# Antibody Fv design against a viral metagenome ACB domain-containing protein

Target, an ACB domain-containing protein: MELNLEQQFQDYVALIKTKDPLPSDSDLLILYGLYKQSTQGDCNTPQPWSIQLAARARWDAWYKNYGMDRNVAMEKYIEKVNELMDEQNGGQ

Starting Fv, numbered sequentially along each chain: VH: QVQLQQSGDDLVKPGASVKLSCKASGYTFTPYFMDWIKQRPGQGLEWIGRIDLKSGTTYYNEIFKGKATLTVDISSSTAYIQLSSLSSEDSAVYFCAREDSKRRALEYWGQGTSVTVSS VL: DIQMTQSPASLSASVGETVTITCRTSGDIFFILAWYQQKQGKSPQLLVYNADTLLDGVPSRFSGSGSVTQYTLKISSLQPEDFGNYYCQHILYGDGTFGGGTKVEIK

Co-folded model of the target and the binder:
Amino acid sequence: MELNLEQQFQDYVALIKTKDPLPSDSDLLILYGLYKQSTQGDCNTPQPWSIQLAARARWDAWYKNYGMDRNVAMEKYIEKVNELMDEQNGGQ
Amino acid sequence: QVQLQQSGDDLVKPGASVKLSCKASGYTFTPYFMDWIKQRPGQGLEWIGRIDLKSGTTYYNEIFKGKATLTVDISSSTAYIQLSSLSSEDSAVYFCAREDSKRRALEYWGQGTSVTVSS
Amino acid sequence: DIQMTQSPASLSASVGETVTITCRTSGDIFFILAWYQQKQGKSPQLLVYNADTLLDGVPSRFSGSGSVTQYTLKISSLQPEDFGNYYCQHILYGDGTFGGGTKVEIK
Repeated sequence: MELNLEQQFQDYVALIKTKDPLPSDSDLLILYGLYKQSTQGDCNTPQPWSIQLAARARWDAWYKNYGMDRNVAMEKYIEKVNELMDEQNGGQ
Repeated sequence: QVQLQQSGDDLVKPGASVKLSCKASGYTFTPYFMDWIKQRPGQGLEWIGRIDLKSGTTYYNEIFKGKATLTVDISSSTAYIQLSSLSSEDSAVYFCAREDSKRRALEYWGQGTSVTVSS
Repeated sequence: DIQMTQSPASLSASVGETVTITCRTSGDIFFILAWYQQKQGKSPQLLVYNADTLLDGVPSRFSGSGSVTQYTLKISSLQPEDFGNYYCQHILYGDGTFGGGTKVEIK
């Protein structure tokens, strides 16, 4: 583990707040899932009922990363933020 | 200069329905969400739901499913809420608010419409 | 879905005091948290978004902080115009839950 990965991850949590426009709900859920895996590890709560639309969407986004190493989750979070910021800047 | 002008206050009978409007001006009507919020006298804010002003896709607080129906008329830049089967618990001020595209927050609010349900 | 618990429900303070209002959430809301002020008989006004970012034009005596499940609005050096009700809110996907509110009154 590199000494700065945790700091870089936290910097990118702050960076995405500056995106204009803010990411779509779908992309925010992807980031949420990776953030939860990075900070809490594997999903450890019961799956909400499907009628609890927002709770289920958050849970599904977190559970999708089940078994992912926390450092890998941080790296994937950073990568996703870079992709989203590249879309804002035209990609190249 | 962004303005959300809501329809006038209503006095209605139990069991009736009411349709409230929120007309937007001073900005491009899409691509935003319009949120609706209930506030009973002396009480806090309750989120009813939101509607995607471009697609018409709706999201509701579970407790308002079956009570509230959100719609939009893009051509008139107007969002609507219909409240059905009114009872005394529905007496409240109803706000519309535009969800900020940058912030996931409600930057612009209508003035509110008071609905009073009486026998 | 997410439940929002504000504390205190009310507080009394004098002009010039510093107060803190807390919003606790039933689950991690990332950073997607807003604070509003509502004066009696008026529509709410946005103060803070993304937990800690002040809306342009809001006085710098307001500040937001927090993460995960605990968020705080701090009002430094209260002014007469700051008395009123304060609400937190989270909006993501099908959730737009408000906190129960905090009434800030003059002592």

All structures and binding outcomes here are computational predictions, not measurements.

## CDR-H3 and CDR-L3 around target D25

The first mutant is heavy-chain S101D/R104I. S101 only grazes target L22, while R104 lies against L22 and L28, hydrogen-bonds to the P23 backbone and forms a salt bridge with D25. The pair is predicted to impair binding severely, and the starting Fv remains the parent sequence. No reliable pose emerges, plausibly because removing a positive charge and adding a negative one suits this acidic patch poorly.

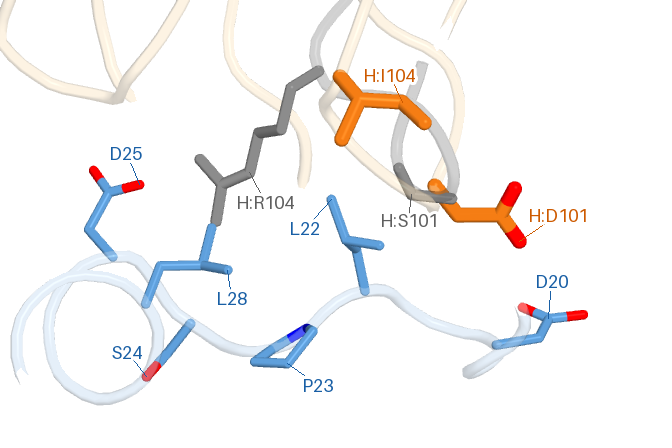
Heavy-chain S101D/R104I overlaid on the parent pose, with old side chains gray, new ones orange and target residues, including L22 and D25, blue. Dashes in these pictures mark polar contacts in a single prediction; only those that persist from model to model count as bonds in the text.

In light-chain N50D/Y93D, N50 starts out brushing target K17 and L22, and Y93 rests against D25, L29, L53 and A57. Predicted binding is greatly impaired, and the complex is uncertain. An aspartate at 93 may repel target D25 while giving up nonpolar contact, though neither substitution is tested alone.

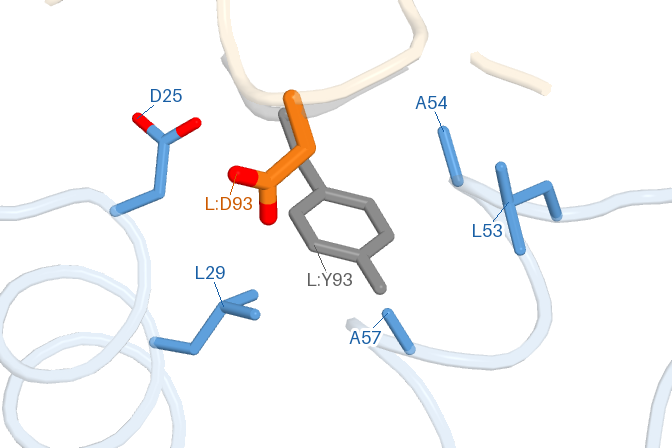
Light-chain Y93D overlaid on the parent pose, near target D25, L29, L53 and A57.

Light-chain L92S replaces a leucine that leans on target D25. This is predicted to impair binding. The mutant has no dependable pose, but serine is probably too small and polar to fill the leucine's space.

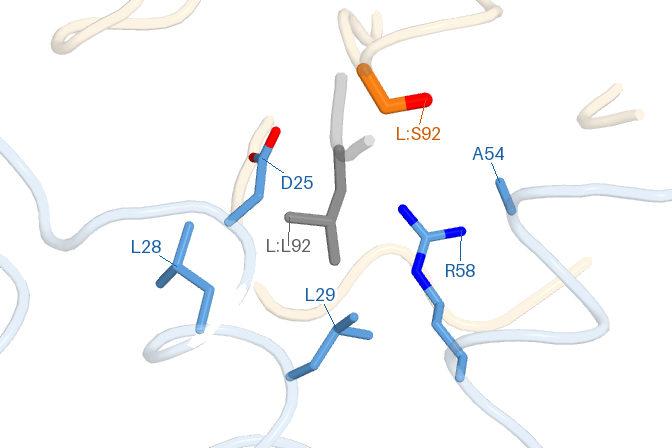
Light-chain L92S beside target D25, L28 and R58.

## CDR-L1 and the target's tyrosines

Light-chain F30L alters a ring nestled among target L31, Y32, Y35 and Y77. Predicted binding is about unchanged, and the parent sequence stays. Leucine keeps only the Y35 contact, suggesting that a smaller hydrophobic group can suffice here.

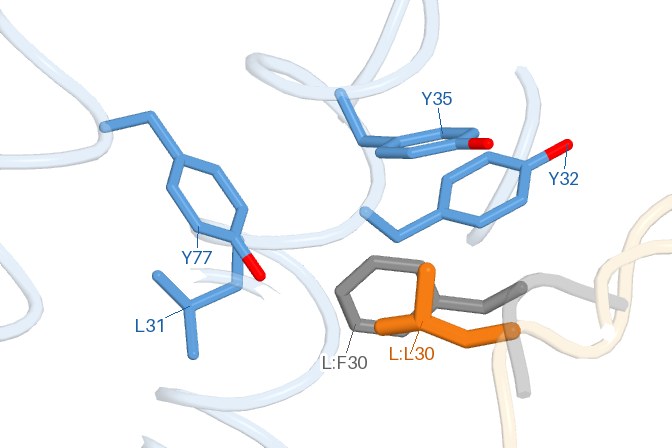
Light-chain F30L among target L31, Y32, Y35 and Y77.

Heavy-chain S101N with light-chain F30Y changes the same ring, along with the serine grazing target L22. The mutant is predicted to improve binding and becomes the parent sequence. Heavy-chain N101 meets target P21, while light-chain Y30 keeps the ring's contacts and adds a hydrogen bond to target Y77. Either addition could explain the gain.

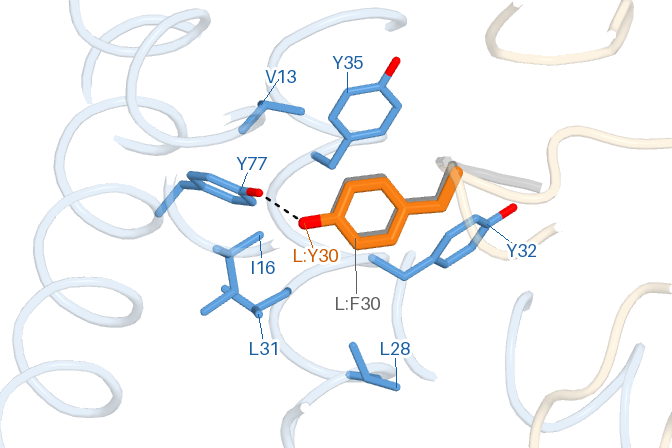
Light-chain F30Y with target L31, Y32, Y35 and Y77.

Heavy-chain R104S with light-chain Y30I/F31Q replaces the arginine paired with target D25, the new tyrosine, and a phenylalanine lying on target I16 and K17. Binding is predicted to be severely impaired. No pose is trustworthy, and losing the salt bridge or either ring could be responsible.

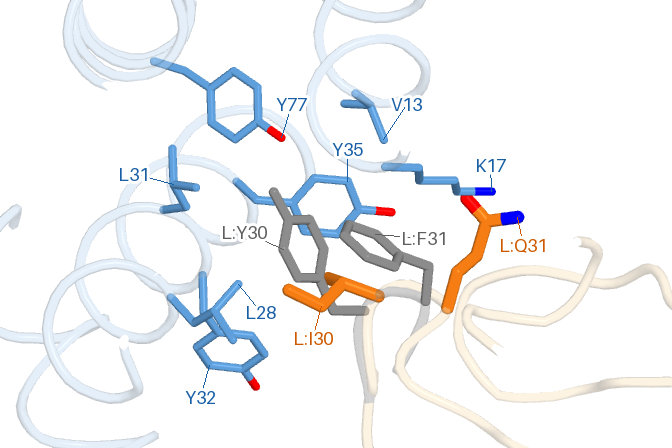
Light-chain Y30I/F31Q overlaid on the parent pose, near target K17, Y35 and Y77.

## CDR-H3 and CDR-L3 along the target's loop and helices

Heavy-chain K102S comes with light-chain L92F. In the parent sequence, K102 touches target D20, and L92 touches D25 and L28. Together the substitutions are predicted to improve binding, and both carry forward. Heavy-chain S102 meets target P21 and forms a backbone-to-backbone hydrogen bond with L22. Light-chain F92 spans target D25, L28, L29 and R58, perhaps filling the space between helices more fully. Elsewhere, light-chain F31 gains contact with target L22, and light-chain Y93 loses a backbone hydrogen bond to target D25.

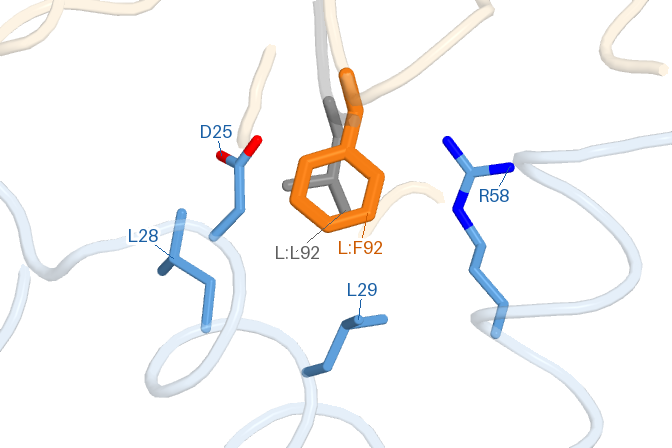
Light-chain L92F beside target D25, L28, L29 and R58.

Light-chain Y93L exchanges a tyrosine now touching target D25, L53 and A57. It is predicted to improve binding and joins the parent sequence. Leucine retains D25 and L53 and trades A57 for A54, so a compact aliphatic side chain seems to fit this largely nonpolar patch better.

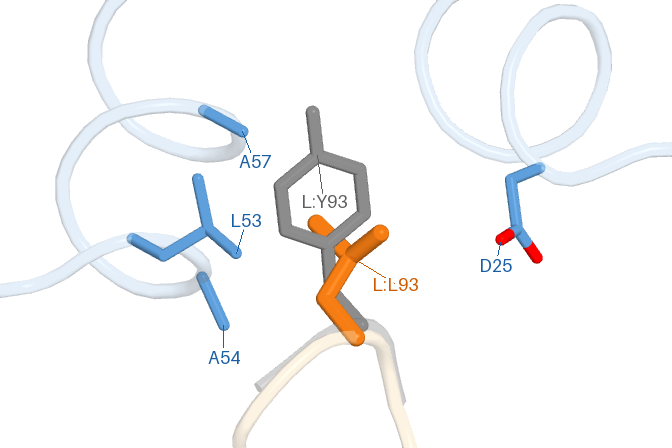
Light-chain Y93L with target D25, L53, A54 and A57.

Heavy-chain R104S, now alone, removes the side chain bonded to target D25 and the P23 backbone. Predicted binding is sharply impaired. Serine merely skims target L22, which suggests that arginine's reach and charge anchor this loop.

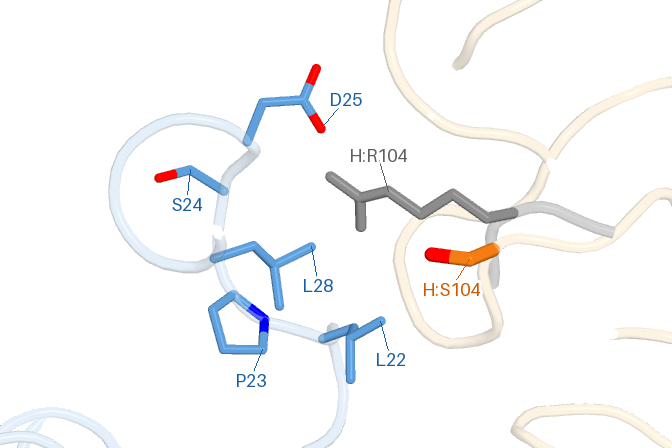
Heavy-chain R104S near target L22, P23 and D25.

Heavy-chain S102F with light-chain I32F enlarges two residues now in marginal contact, the serine with target P21 and L22 and the isoleucine with L22. The mutant is predicted to impair binding greatly. The new rings reach target P21 and L28 respectively, but light-chain Y30 loses target L31, F31 loses target L22, and N50 loses a hydrogen bond to the target K17 backbone. The added bulk may displace these neighbours.

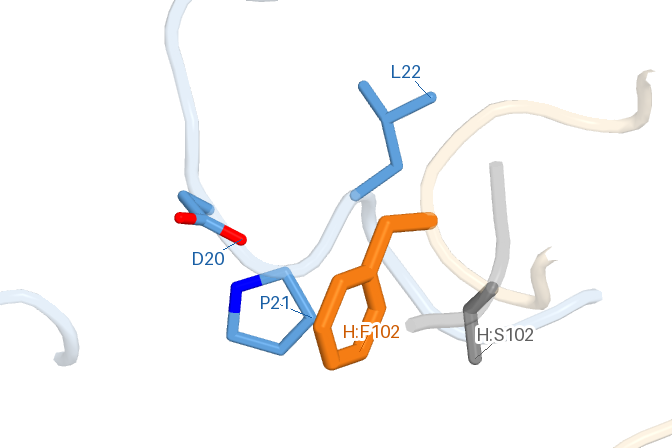
Heavy-chain S102F beside target D20, P21 and L22.

## CDR-L2 and the surrounding loops

Heavy-chain Y59R is combined with light-chain N50V/F92N. Y59 rests on target L53, N50 bonds to the K17 backbone, and F92 covers D25, L28, L29 and R58. This combination is predicted to impair binding. Heavy-chain R59 keeps target L53 and light-chain V50 finds target L22, but light-chain N92 makes only faint contact and F31 loses target L22. As with serine, a small polar residue at 92 is a likely contributor.

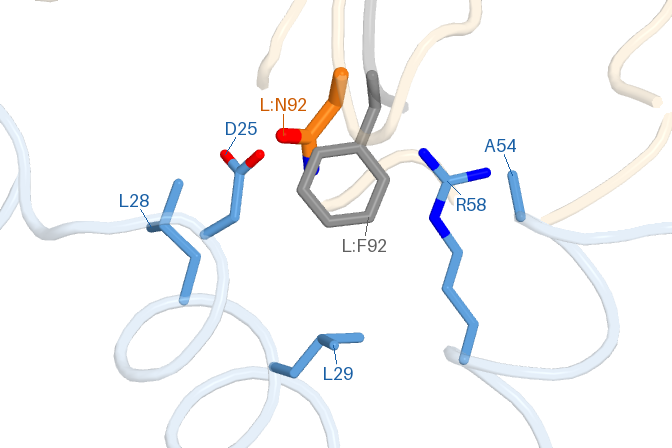
Light-chain F92N near target D25, L28, L29 and R58.

Heavy-chain S102Y with light-chain Y30V/G94R alters the serine near target P21 and L22, the tyrosine bonded to target Y77, and a glycine skimming target L53. A large impairment of binding is predicted, with no settled pose. Valine may be too short for the tyrosine cluster, or either larger residue may crowd the interface.

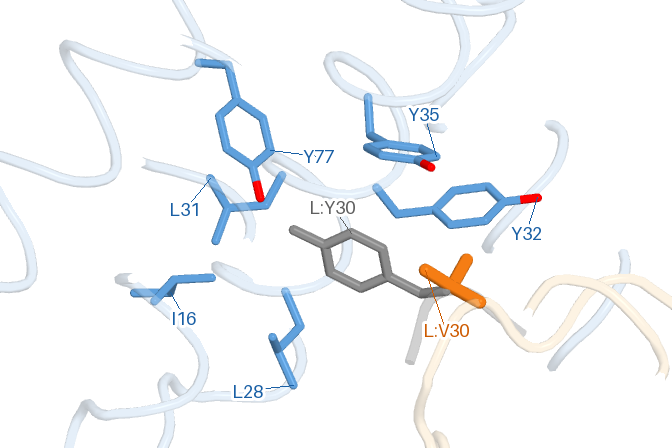
Light-chain Y30V among target L31, Y32, Y35 and Y77.

Heavy-chain S102K restores lysine where serine lightly touches target P21 and L22. Predicted binding holds roughly level, so the parent sequence keeps serine. Lysine contacts P21 and makes a backbone hydrogen bond with L22, which needs no particular side chain. This hints that light-chain L92F drove the earlier joint gain.

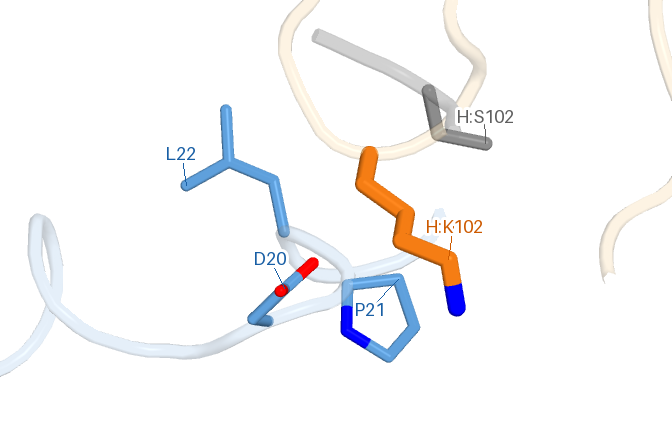
Heavy-chain S102K with target D20, P21 and L22.

Light-chain N50Q/D52S/F92Y changes both polar partners of target K17, the backbone-bonding N50 and the salt-bridging D52, plus the ring between target L28 and R58. It is predicted to impair binding severely and yields no credible pose. A weaker hold on K17 or a poorly accommodated hydroxyl at 92 could be the cause.

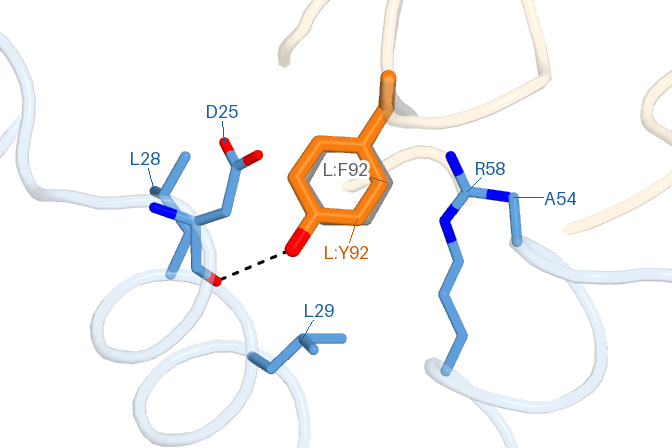
Light-chain F92Y beside target D25, L28, L29 and R58.

Light-chain N50W/G94P replaces the asparagine bonded to target K17 and the glycine near target L53. Predicted binding is heavily impaired. Even so, tryptophan contacts target K17, L22 and L28, and proline contacts L53 and A54. Light-chain F31 shifts from target I16 and L22 to V13 and Y35. The contacts give no clear explanation, though this shift, the lost hydrogen bond or proline's rigidity may outweigh the new packing.

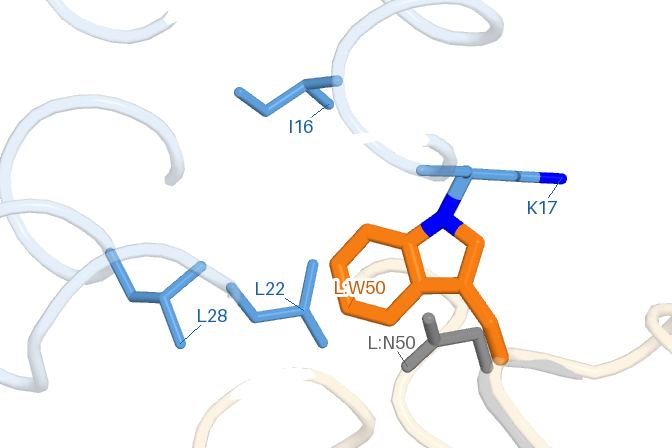
Light-chain N50W near target I16, K17, L22 and L28.

Heavy-chain S102R accompanies light-chain A51T/F92L. S102 grazes target P21 and L22, A51 has no lasting target contact, and F92 spans D25, L28, L29 and R58. The mutant is predicted to improve binding and becomes the parent sequence. Heavy-chain R102 lies along target L22 and S24, while its neighbour N101 gains contact with target P21 and hydrogen bonds to D20 and the L22 backbone. On the light chain, T51 stays clear of the target, L92 keeps only target R58, and F31 loses target L22. A closer fit to the target loop may explain the gain, but no substitution is isolated.

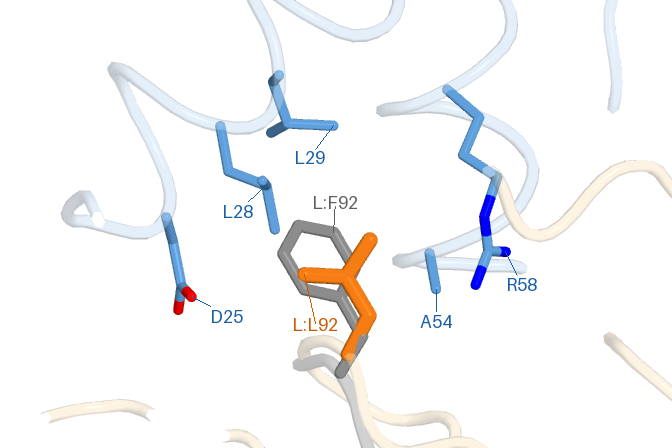
Light-chain F92L with target D25, L28, L29 and R58.

Heavy-chain Y59P/R102F with light-chain D52N changes the tyrosine on target L53, the arginine along target L22 and S24, and the aspartate paired with target K17. Binding is predicted to be greatly impaired, and the pose is unresolved. Backbone strain from proline, a ring at 102 and the lost salt bridge are all possible causes.

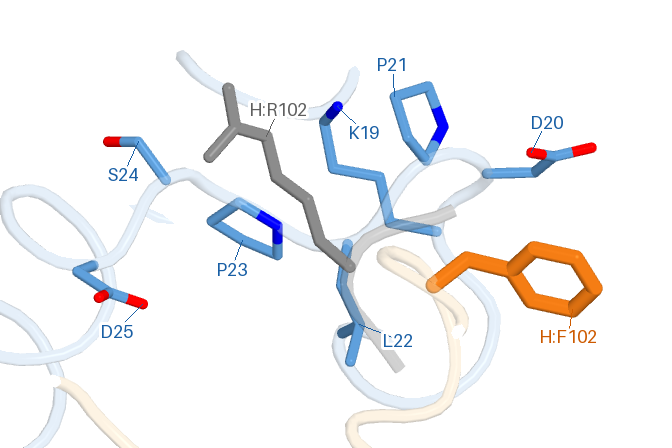
Heavy-chain R102F near target D20, P21, L22 and S24.

## The whole interface

The best design carries heavy-chain S101N/K102R and light-chain F30Y/A51T/Y93L, and is predicted to bind far better than the starting Fv.

Its sequence: VH: QVQLQQSGDDLVKPGASVKLSCKASGYTFTPYFMDWIKQRPGQGLEWIGRIDLKSGTTYYNEIFKGKATLTVDISSSTAYIQLSSLSSEDSAVYFCAREDNRRRALEYWGQGTSVTVSS VL: DIQMTQSPASLSASVGETVTITCRTSGDIYFILAWYQQKQGKSPQLLVYNTDTLLDGVPSRFSGSGSVTQYTLKISSLQPEDFGNYYCQHILLGDGTFGGGTKVEIK

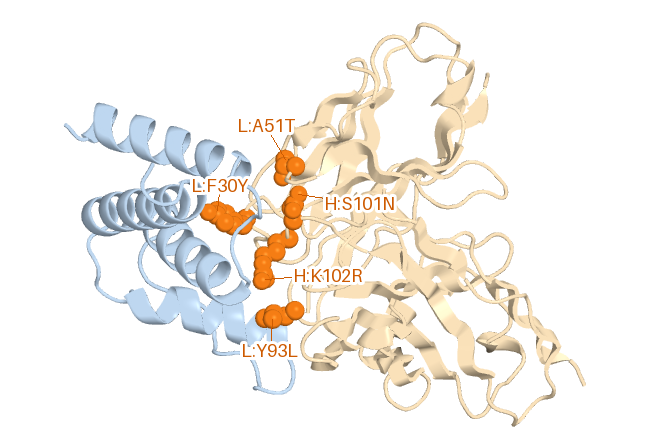
The final complex, with the target pale blue, the binder pale orange and side chains that differ from the start as orange spheres.

Along target D20 to D25, the predictions favor arginine at heavy-chain 104, the clearest single requirement, bonded to D25 and the P23 backbone. Beside it, they favor asparagine at 101 and accept arginine, lysine or serine at 102.

On the target's helices, they favor hydrophobic light-chain residues: leucine at 93 against target L53 and A54, and leucine or phenylalanine at 92. Position 30 accepts phenylalanine or leucine, while tyrosine adds a hydrogen bond to target Y77. The best design also keeps light-chain F31, N50 and D52 around target K17. Light-chain D28 pairs with target K36, and light-chain H90 and D95 hold target R58, although no mutant tests these.

The predictions argue against shortening heavy-chain R104 or putting a small polar residue at light-chain 92. With less certainty, since these changes appear only in combinations, they also disfavor aromatics at heavy-chain 102, new acidic residues near target D20 and D25, extra bulk at light-chain 32, 50 or 94, and loss of the light-chain D52 charge.